Interviewer: A tyrosine, the only one in the binding site, sits beside an aspartate on a strand of our target, a YCII-related domain-containing protein from Boseongicola.

The target sequence is: MTRMISIARIDPSKKREDWIAEHDAKFGQYATIAGAFAHPEDKNQIAVVMNVTDLDGLRAASRSADGDTFMRERGFIEQLDYFLEA

The starting minibinder is: SEEEERRIRREARAARRLMRAAARKAKTDPTLARLYAKLKKAYDAGDRDRFDMRLNNVIRYLAEKRGVDASDFMAGGRTSEEQLDKVEELVEAS

Structure prediction before any mutation:
């Protein structure tokens, strides 16, 4: 298991109140969300901290038709960057 | 191995074609220009993981613009020559 920070562009109007639980139900076998941080000035930016057990699996699942649709319906637009635990 | 070296060369050629196509299309599409600039940084640096991530951002943008499914063009793993050719076709059609 390793920690990852993912920086993403989002549409906040599509964000659901229970989005962490929904993420973990969908992708939790690969990664679970440990925390999330709002950008203080840009509402379209979020930083998410994840506990990753299978990064390749997370990438495959999130890039599949079902996974990509799931994320886009909940406001995901673009991954801006990522950082892995050193 | 010679087989792996040939595959790497084919992928490099496919990536060059894709980058040229994206550069041409970026001249008339400011959003693509922004995405292309980041993609080029990873390409020039030889950073394959960031190249794949930033390529997916290009794919998502172009697929949405065209009304097609982005997942038809994204690879779950490392981008292959076949995927690069598919993405080049998406770029040229944009």
């Amino acid at each position: 298991m390793t920690r990852m920070i993912s920086i993403a562009r989002i549409d906040p109007s599509k964000k659901r109140e229970d989005w962490i639980a929904e993420h973990d139900a969908k992708f939790g076998q690969y990664a679970t969300i440990a925390g999330a941080f709002a950008h203080p000035e840009d509402k379209n930016q979020i930083a998410v901290v994840m506990n990753v057990t299978d990064l390749d699996g997370l990438r495959a699942a999130s890039r599949s038709a079902d996974g990509d649709t799931f994320m886009r319906e909940r406001g995901f637009i673009e991954q801006l960057d990522y950082f892995l635990e050193a | 191995s010679e087989e792996e070296e040939r595959r790497i060369r084919r992928e490099a050629r496919a990536a060059r074609r894709l980058m040229r196509a994206a550069a041409r299309k970026a001249k008339t599409d400011p959003t693509l220009a922004r995405l292309y600039a980041k993609l080029k940084k990873a390409y020039d640096a030889g950073d394959r993981d960031r190249f794949d991530m930033r390529l997916n951002n290009v794919i998502r943008y172009l697929a949405e613009k065209r009304g097609v499914d982005a997942s038809d063009f994204m690879a779950g793993g490392r981008t292959s020559e076949e995927q690069l050719d598919k993405v080049e076709e998406l770029v040229e059609a944009s």

How is each candidate judged?

Designer: Its structure and its standing against the current lead are both computed, with nothing measured at the bench. All mutations are in the binder, and I mark target residues as such.

Interviewer: What comes of Arg34Lys, Arg50Gln, Ala70Val and Ser71Thr?

Designer: Predicted affinity falls sharply, and the binder has no reliable placement. In the lead, Arg34 on helix 2 and Arg50 on helix 3 form salt bridges with target Glu78 and Asp81, respectively, while loop residues 70 and 71 meet a target helix. Neutral glutamine cannot form a salt bridge, but any of the four mutations could contribute.

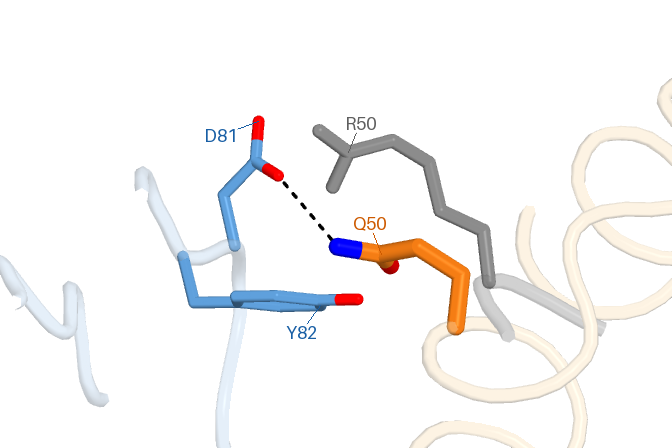
Arg50Gln is shown with the old side chain in gray, the new in orange, and target Asp81 and Tyr82 in blue. In every panel, a dashed line is a polar contact in that particular model; the discussion ignores those that don't recur across predictions.

Interviewer: And Arg50Asn, Met53Ile and Asn56Glu, all on helix 3?

Designer: There is a large decrease in predicted affinity, with no dependable pose. Arg50 normally also hydrogen-bonds to the backbone of target Tyr82, and Met53 lies across target Gln79, Asp81 and Tyr82. Shorter replacements may not reach that strand. Asn56 has little contact to lose.

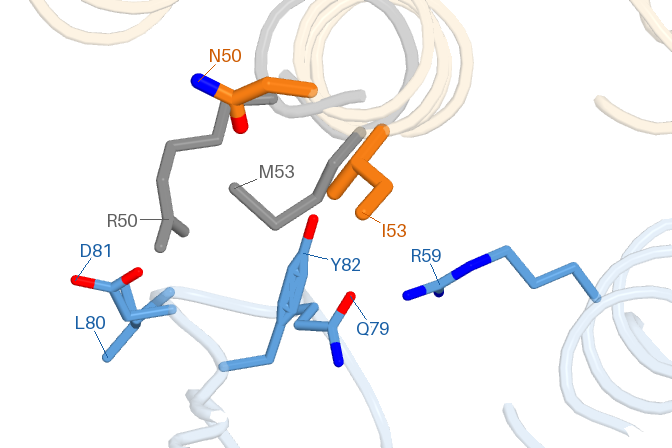
Met53Ile and Arg50Asn appear with target Arg59 and Gln79 through Tyr82.

Interviewer: What about Asp49Glu, Arg50Ala, Asn57Tyr and Ser71Thr?

Designer: Predicted affinity drops steeply, leaving the new contacts uncertain. Besides removing Arg50, this replaces Asn57, which rests against target Glu78 and hydrogen-bonds to the backbone of target Gln79. Tyrosine may be too bulky there.

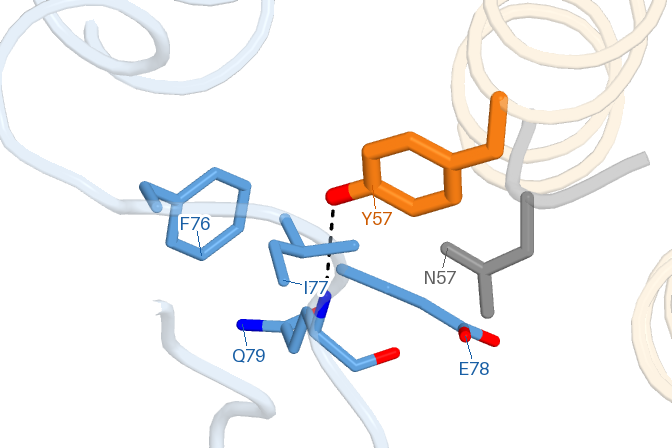
Asn57Tyr is drawn with target Phe76 through Gln79.

Interviewer: How does Arg60Tyr fare alone?

Designer: It greatly decreases predicted affinity, and no convincing pose emerges. From helix 3, Arg60 pairs with target Asp68 and leans on target Phe76. Tyrosine offers packing but no positive charge, suggesting that the salt bridge matters.

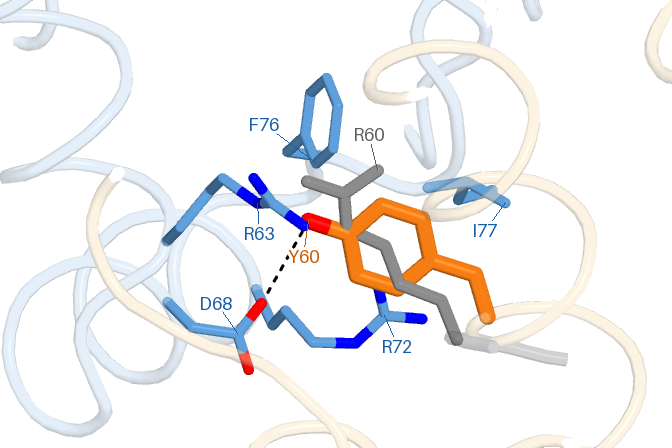
Arg60Tyr is shown among target Arg63, Asp68, Arg72 and Phe76.

Interviewer: Suppose we combine Asn56Gln, Arg60Phe and Met74Leu.

Designer: Predicted affinity falls far, and the placement is unresolved. Another aromatic replacing Arg60 could suffice to explain it, though loop residue Met74, which touches target Arg63 and Asp68, changes too.

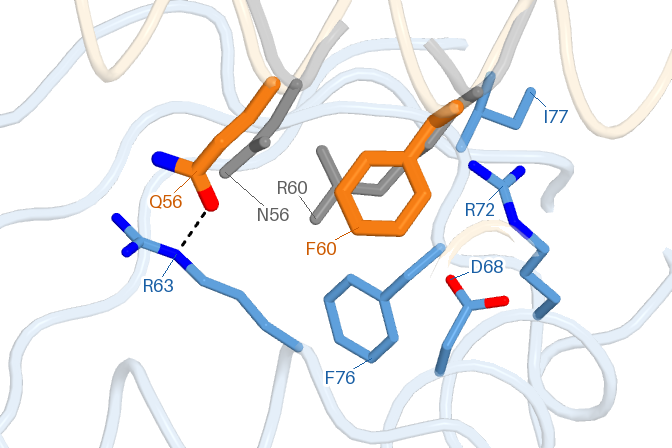
Arg60Phe and Asn56Gln appear with target Arg63, Asp68, Arg72 and Phe76.

Interviewer: What does Ala75Arg do in the loop?

Designer: Predicted affinity is essentially unchanged, so the lead stays. Both alanine and arginine only graze target Arg63.

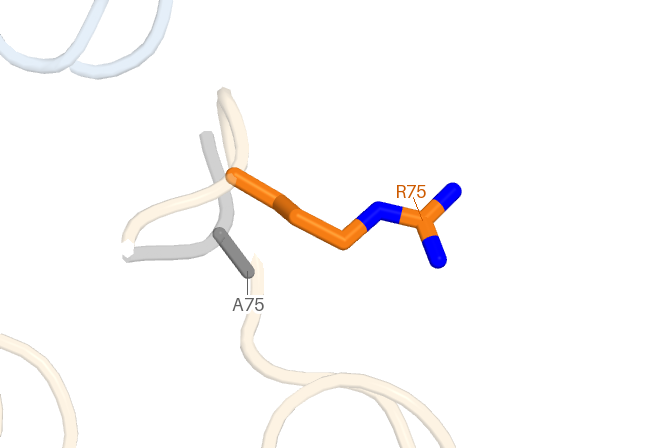
Ala75Arg is shown with no target residue near enough to draw.

Interviewer: And next door, Gly76Leu?

Designer: Predicted affinity holds level. Glycine skims the target, whereas leucine settles against target Arg63 and Ser64. The added contact brings no evident benefit, and the mutation is left behind.

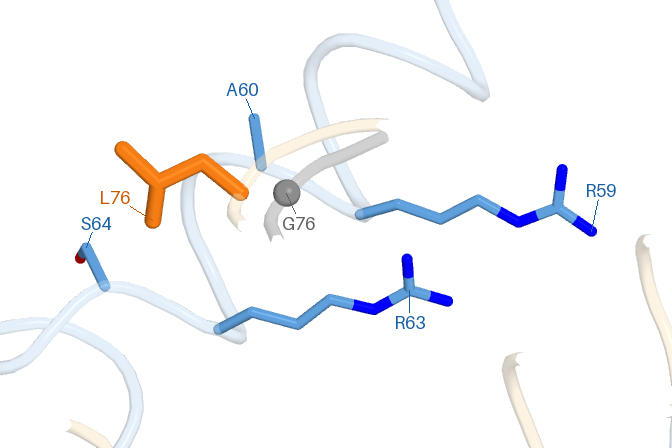
Gly76Leu is drawn with target Arg59, Ala60, Arg63 and Ser64.

Interviewer: How about Arg60Glu, Ser71Met, Ala75Ser and Gly76Met?

Designer: The decrease in predicted affinity is large, with no trustworthy pose. Glutamate at 60 would put a negative charge opposite target Asp68, a plausible cause, although the three loop mutations cloud the attribution.

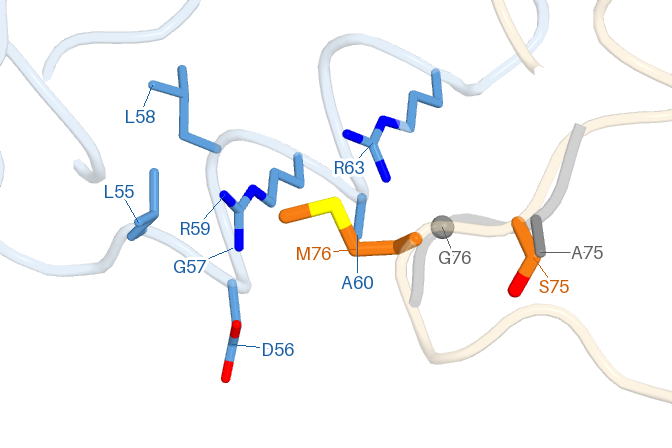
Gly76Met and Ala75Ser are overlaid on the earlier pose beside target Leu55 through Ala60 and Arg63.

Interviewer: What happens with just Asn57Leu?

Designer: Predicted affinity decreases, and the pose becomes uncertain. Leucine is close to asparagine in size but lacks its amide, which points to the hydrogen bond with target Gln79 as useful.

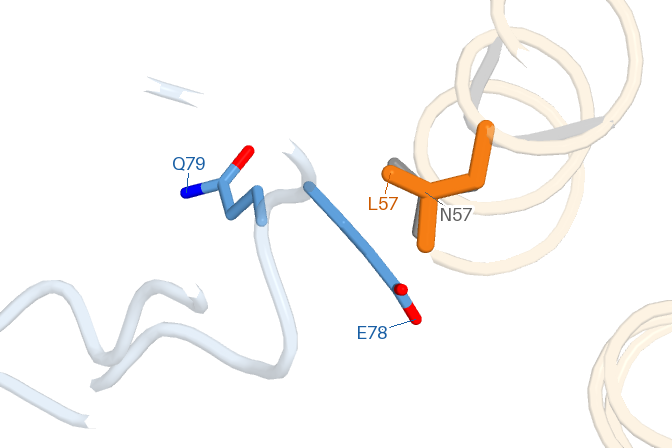
Asn57Leu is overlaid on the earlier pose with target Glu78 and Gln79.

Interviewer: And Arg50Ser with Asn56Leu?

Designer: Predicted affinity falls, without a settled pose, so the starting design remains the current lead. Asn56 only brushes target Arg63, making the loss of Arg50's hold on target Asp81 and Tyr82 the likelier cause.

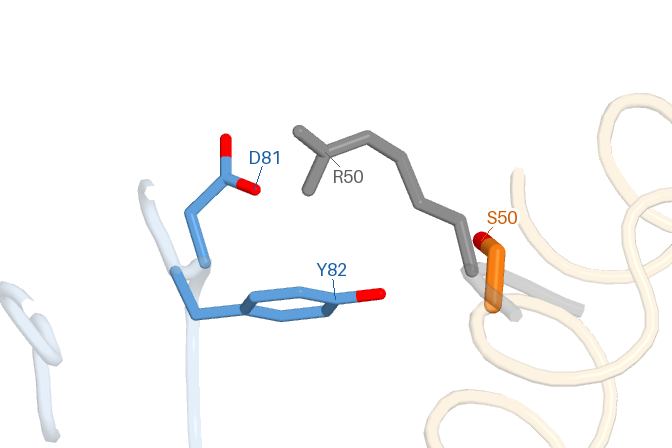
Arg50Ser appears beside target Asp81 and Tyr82.

Interviewer: What does Gly76Lys bring?

Designer: Predicted affinity stays about the same, and glycine is retained. Lysine rests on target Ala60 and their backbones share a hydrogen bond, but closer contact from this loop position again makes little difference.

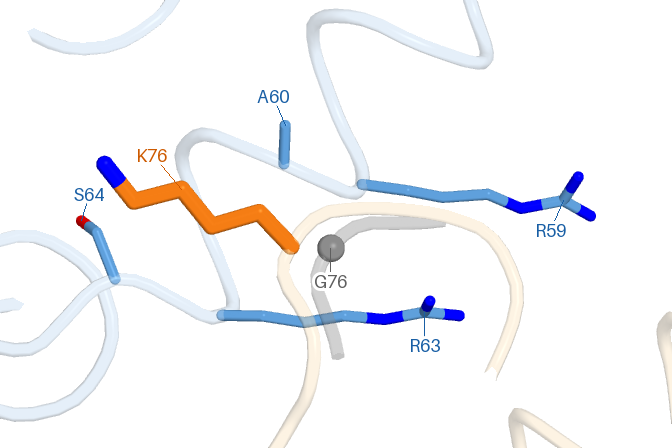
Gly76Lys is shown with target Arg59, Ala60, Arg63 and Ser64.

Interviewer: Consider Thr28Lys, Arg48Tyr and Met74Phe.

Designer: Predicted affinity rises, and this candidate becomes the current lead. Positions 28 and 48, on helices 1 and 3, make no lasting target contact before or after. Phe74 meets target Arg63 and Asp68, as methionine does. Its flat ring may fit the arginine better, but the contacts do not single out a cause.

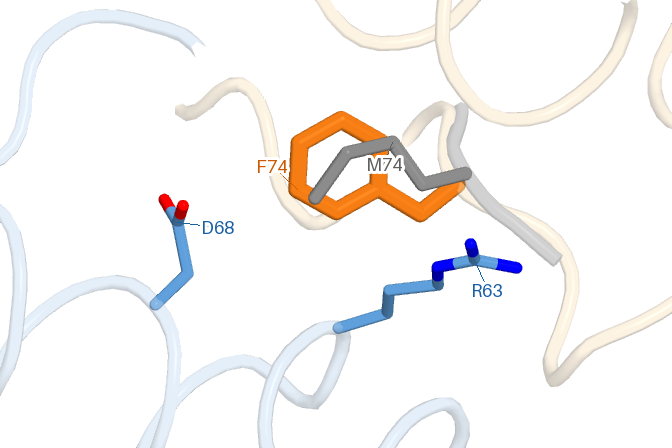
Met74Phe is drawn with target Arg63 and Asp68.

Interviewer: From there, what about Ala37Gly, Asn56Ser, Glu64Val and Ser71Ala?

Designer: Predicted affinity increases, and all four carry forward. On helix 3, Val64 trades a salt bridge with target Arg72 for packing. Ala71 touches target Ser64 as well as Ala65. Ser56 still only grazes target Arg63, and position 37 on helix 2 stays out of steady contact.

Elsewhere, binder Lys38 and Asp52 gain salt bridges to target Glu78 and Arg63, while binder Asp49 loses one to target Arg59 and some packing disappears. No single mutation can take the credit.

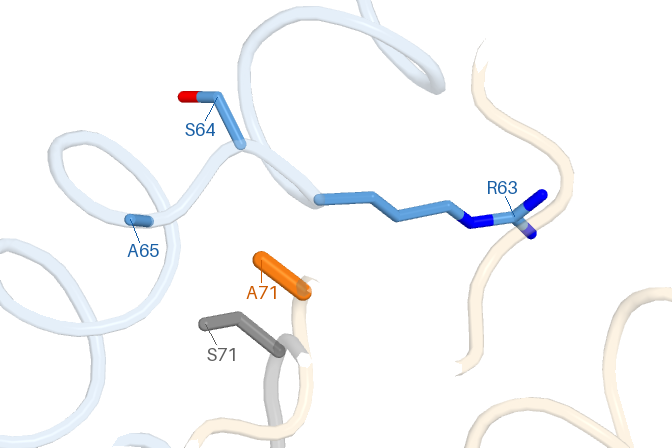
Ser71Ala appears with target Arg63, Ser64 and Ala65.

Interviewer: How do Arg34Gln and Asn57Gln fare?

Designer: Predicted affinity plunges, and the binder cannot be placed reliably. One mutation removes the charge that pairs with target Glu78. The other keeps an amide on a longer side chain, which may spoil the hydrogen bond to target Gln79.

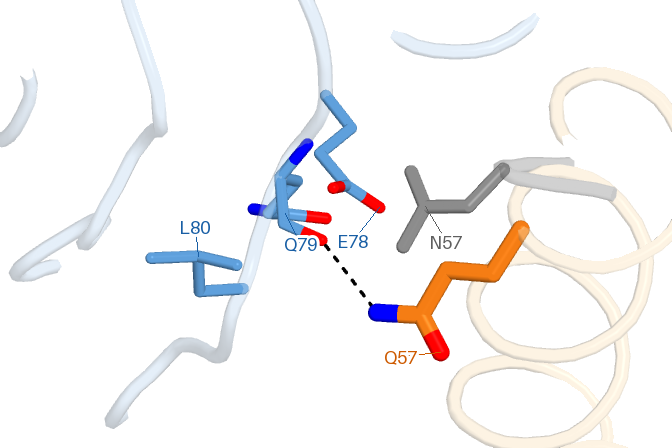
Asn57Gln is shown with target Glu78, Gln79 and Leu80.

Interviewer: And Arg54His, on helix 3?

Designer: A rise in predicted affinity makes this the current lead. Arginine has no persistent target contact, while histidine lightly touches target Leu80. Binder Met53 gains packing with target Leu80 and Asp81, and binder Leu35 with target Glu78, so the smaller residue may let the helices sit more snugly.

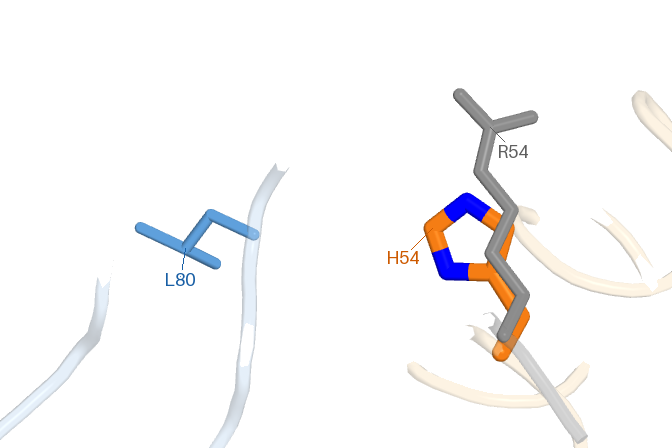
Arg54His is drawn beside target Leu80.

Interviewer: What does Arg60Glu do by itself?

Designer: Predicted affinity decreases sharply, so Arg60 stays. Glutamate loses the hydrogen bond to target Ser62's backbone and the packing on target Phe76, and it faces target Asp68 with a like charge. A new salt bridge to target Arg72 evidently does not compensate.

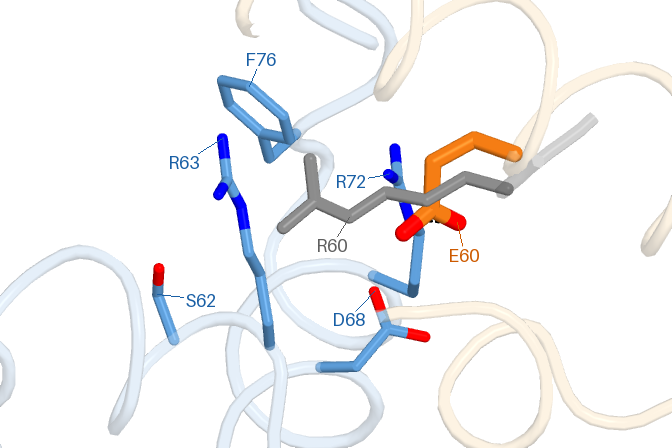
Arg60Glu appears among target Ser62, Arg63, Asp68, Arg72 and Phe76.

Interviewer: What about Tyr36Glu with Thr79Pro?

Designer: Predicted affinity increases, and both are kept. Neither position, on helix 2 and in a loop respectively, steadily touches the target before or after. Binder Asp49 regains its salt bridge with target Arg59 and binder Ser56 presses against target Arg63, while binder Leu35 and Lys38 let go of target Glu78. Proline might stiffen the loop, but direct contacts do not explain the gain.

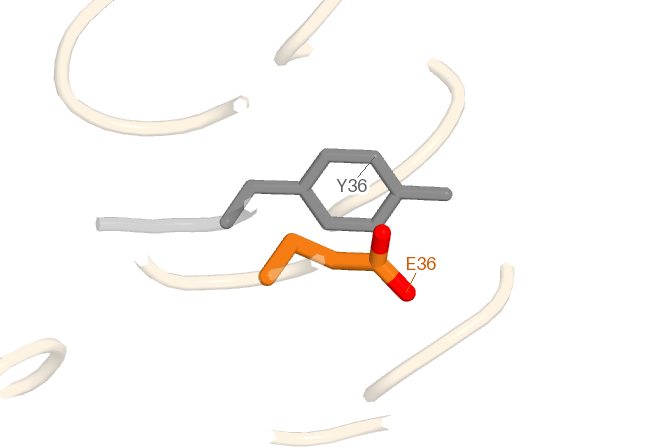
Tyr36Glu is shown with no target residue close enough to include.

Interviewer: Which design is best overall?

Designer: That one, with a confidently modelled interface and predicted affinity far above the start. It carries Thr28Lys, Tyr36Glu, Ala37Gly, Arg48Tyr, Arg54His, Asn56Ser, Glu64Val, Ser71Ala, Met74Phe and Thr79Pro.

Its sequence is: SEEEERRIRREARAARRLMRAAARKAKKDPTLARLEGKLKKAYDAGDYDRFDMHLSNVIRYLAVKRGVDAADFFAGGRPSEEQLDKVEELVEAS

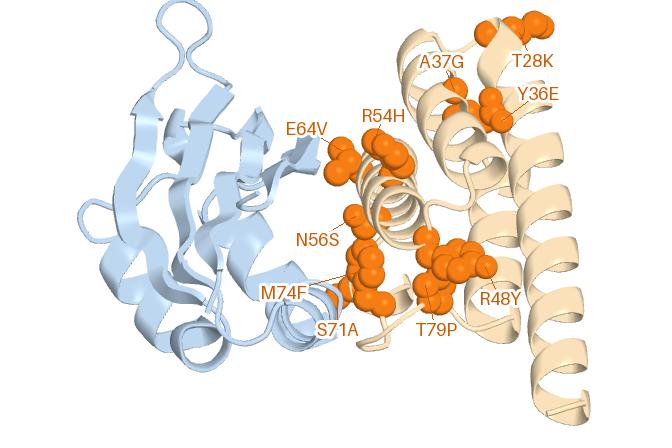
The final complex shows the target in pale blue and the binder in pale orange, with side chains that differ from the start as orange spheres.

Interviewer: So what does this target want from a binder?

Designer: The predictions favor arginine at binder position 60 against target Asp68 and Phe76, and asparagine at 57 to reach the backbone of target Gln79. Single mutations support both. They also favor keeping binder Arg34 and Arg50 opposite target Glu78 and Asp81, with flexible Met53 along that strand, though this evidence comes only from combinations.

Around that core, they favor histidine at binder position 54 and, less certainly, an aromatic ring at 74, valine at 64 and small residues at 56 and 71. Larger side chains at 75 or 76 add little. The changes to avoid are an acid or aromatic at 60, replacing Asn57, and stripping the positive charges that face the target's acidic strand.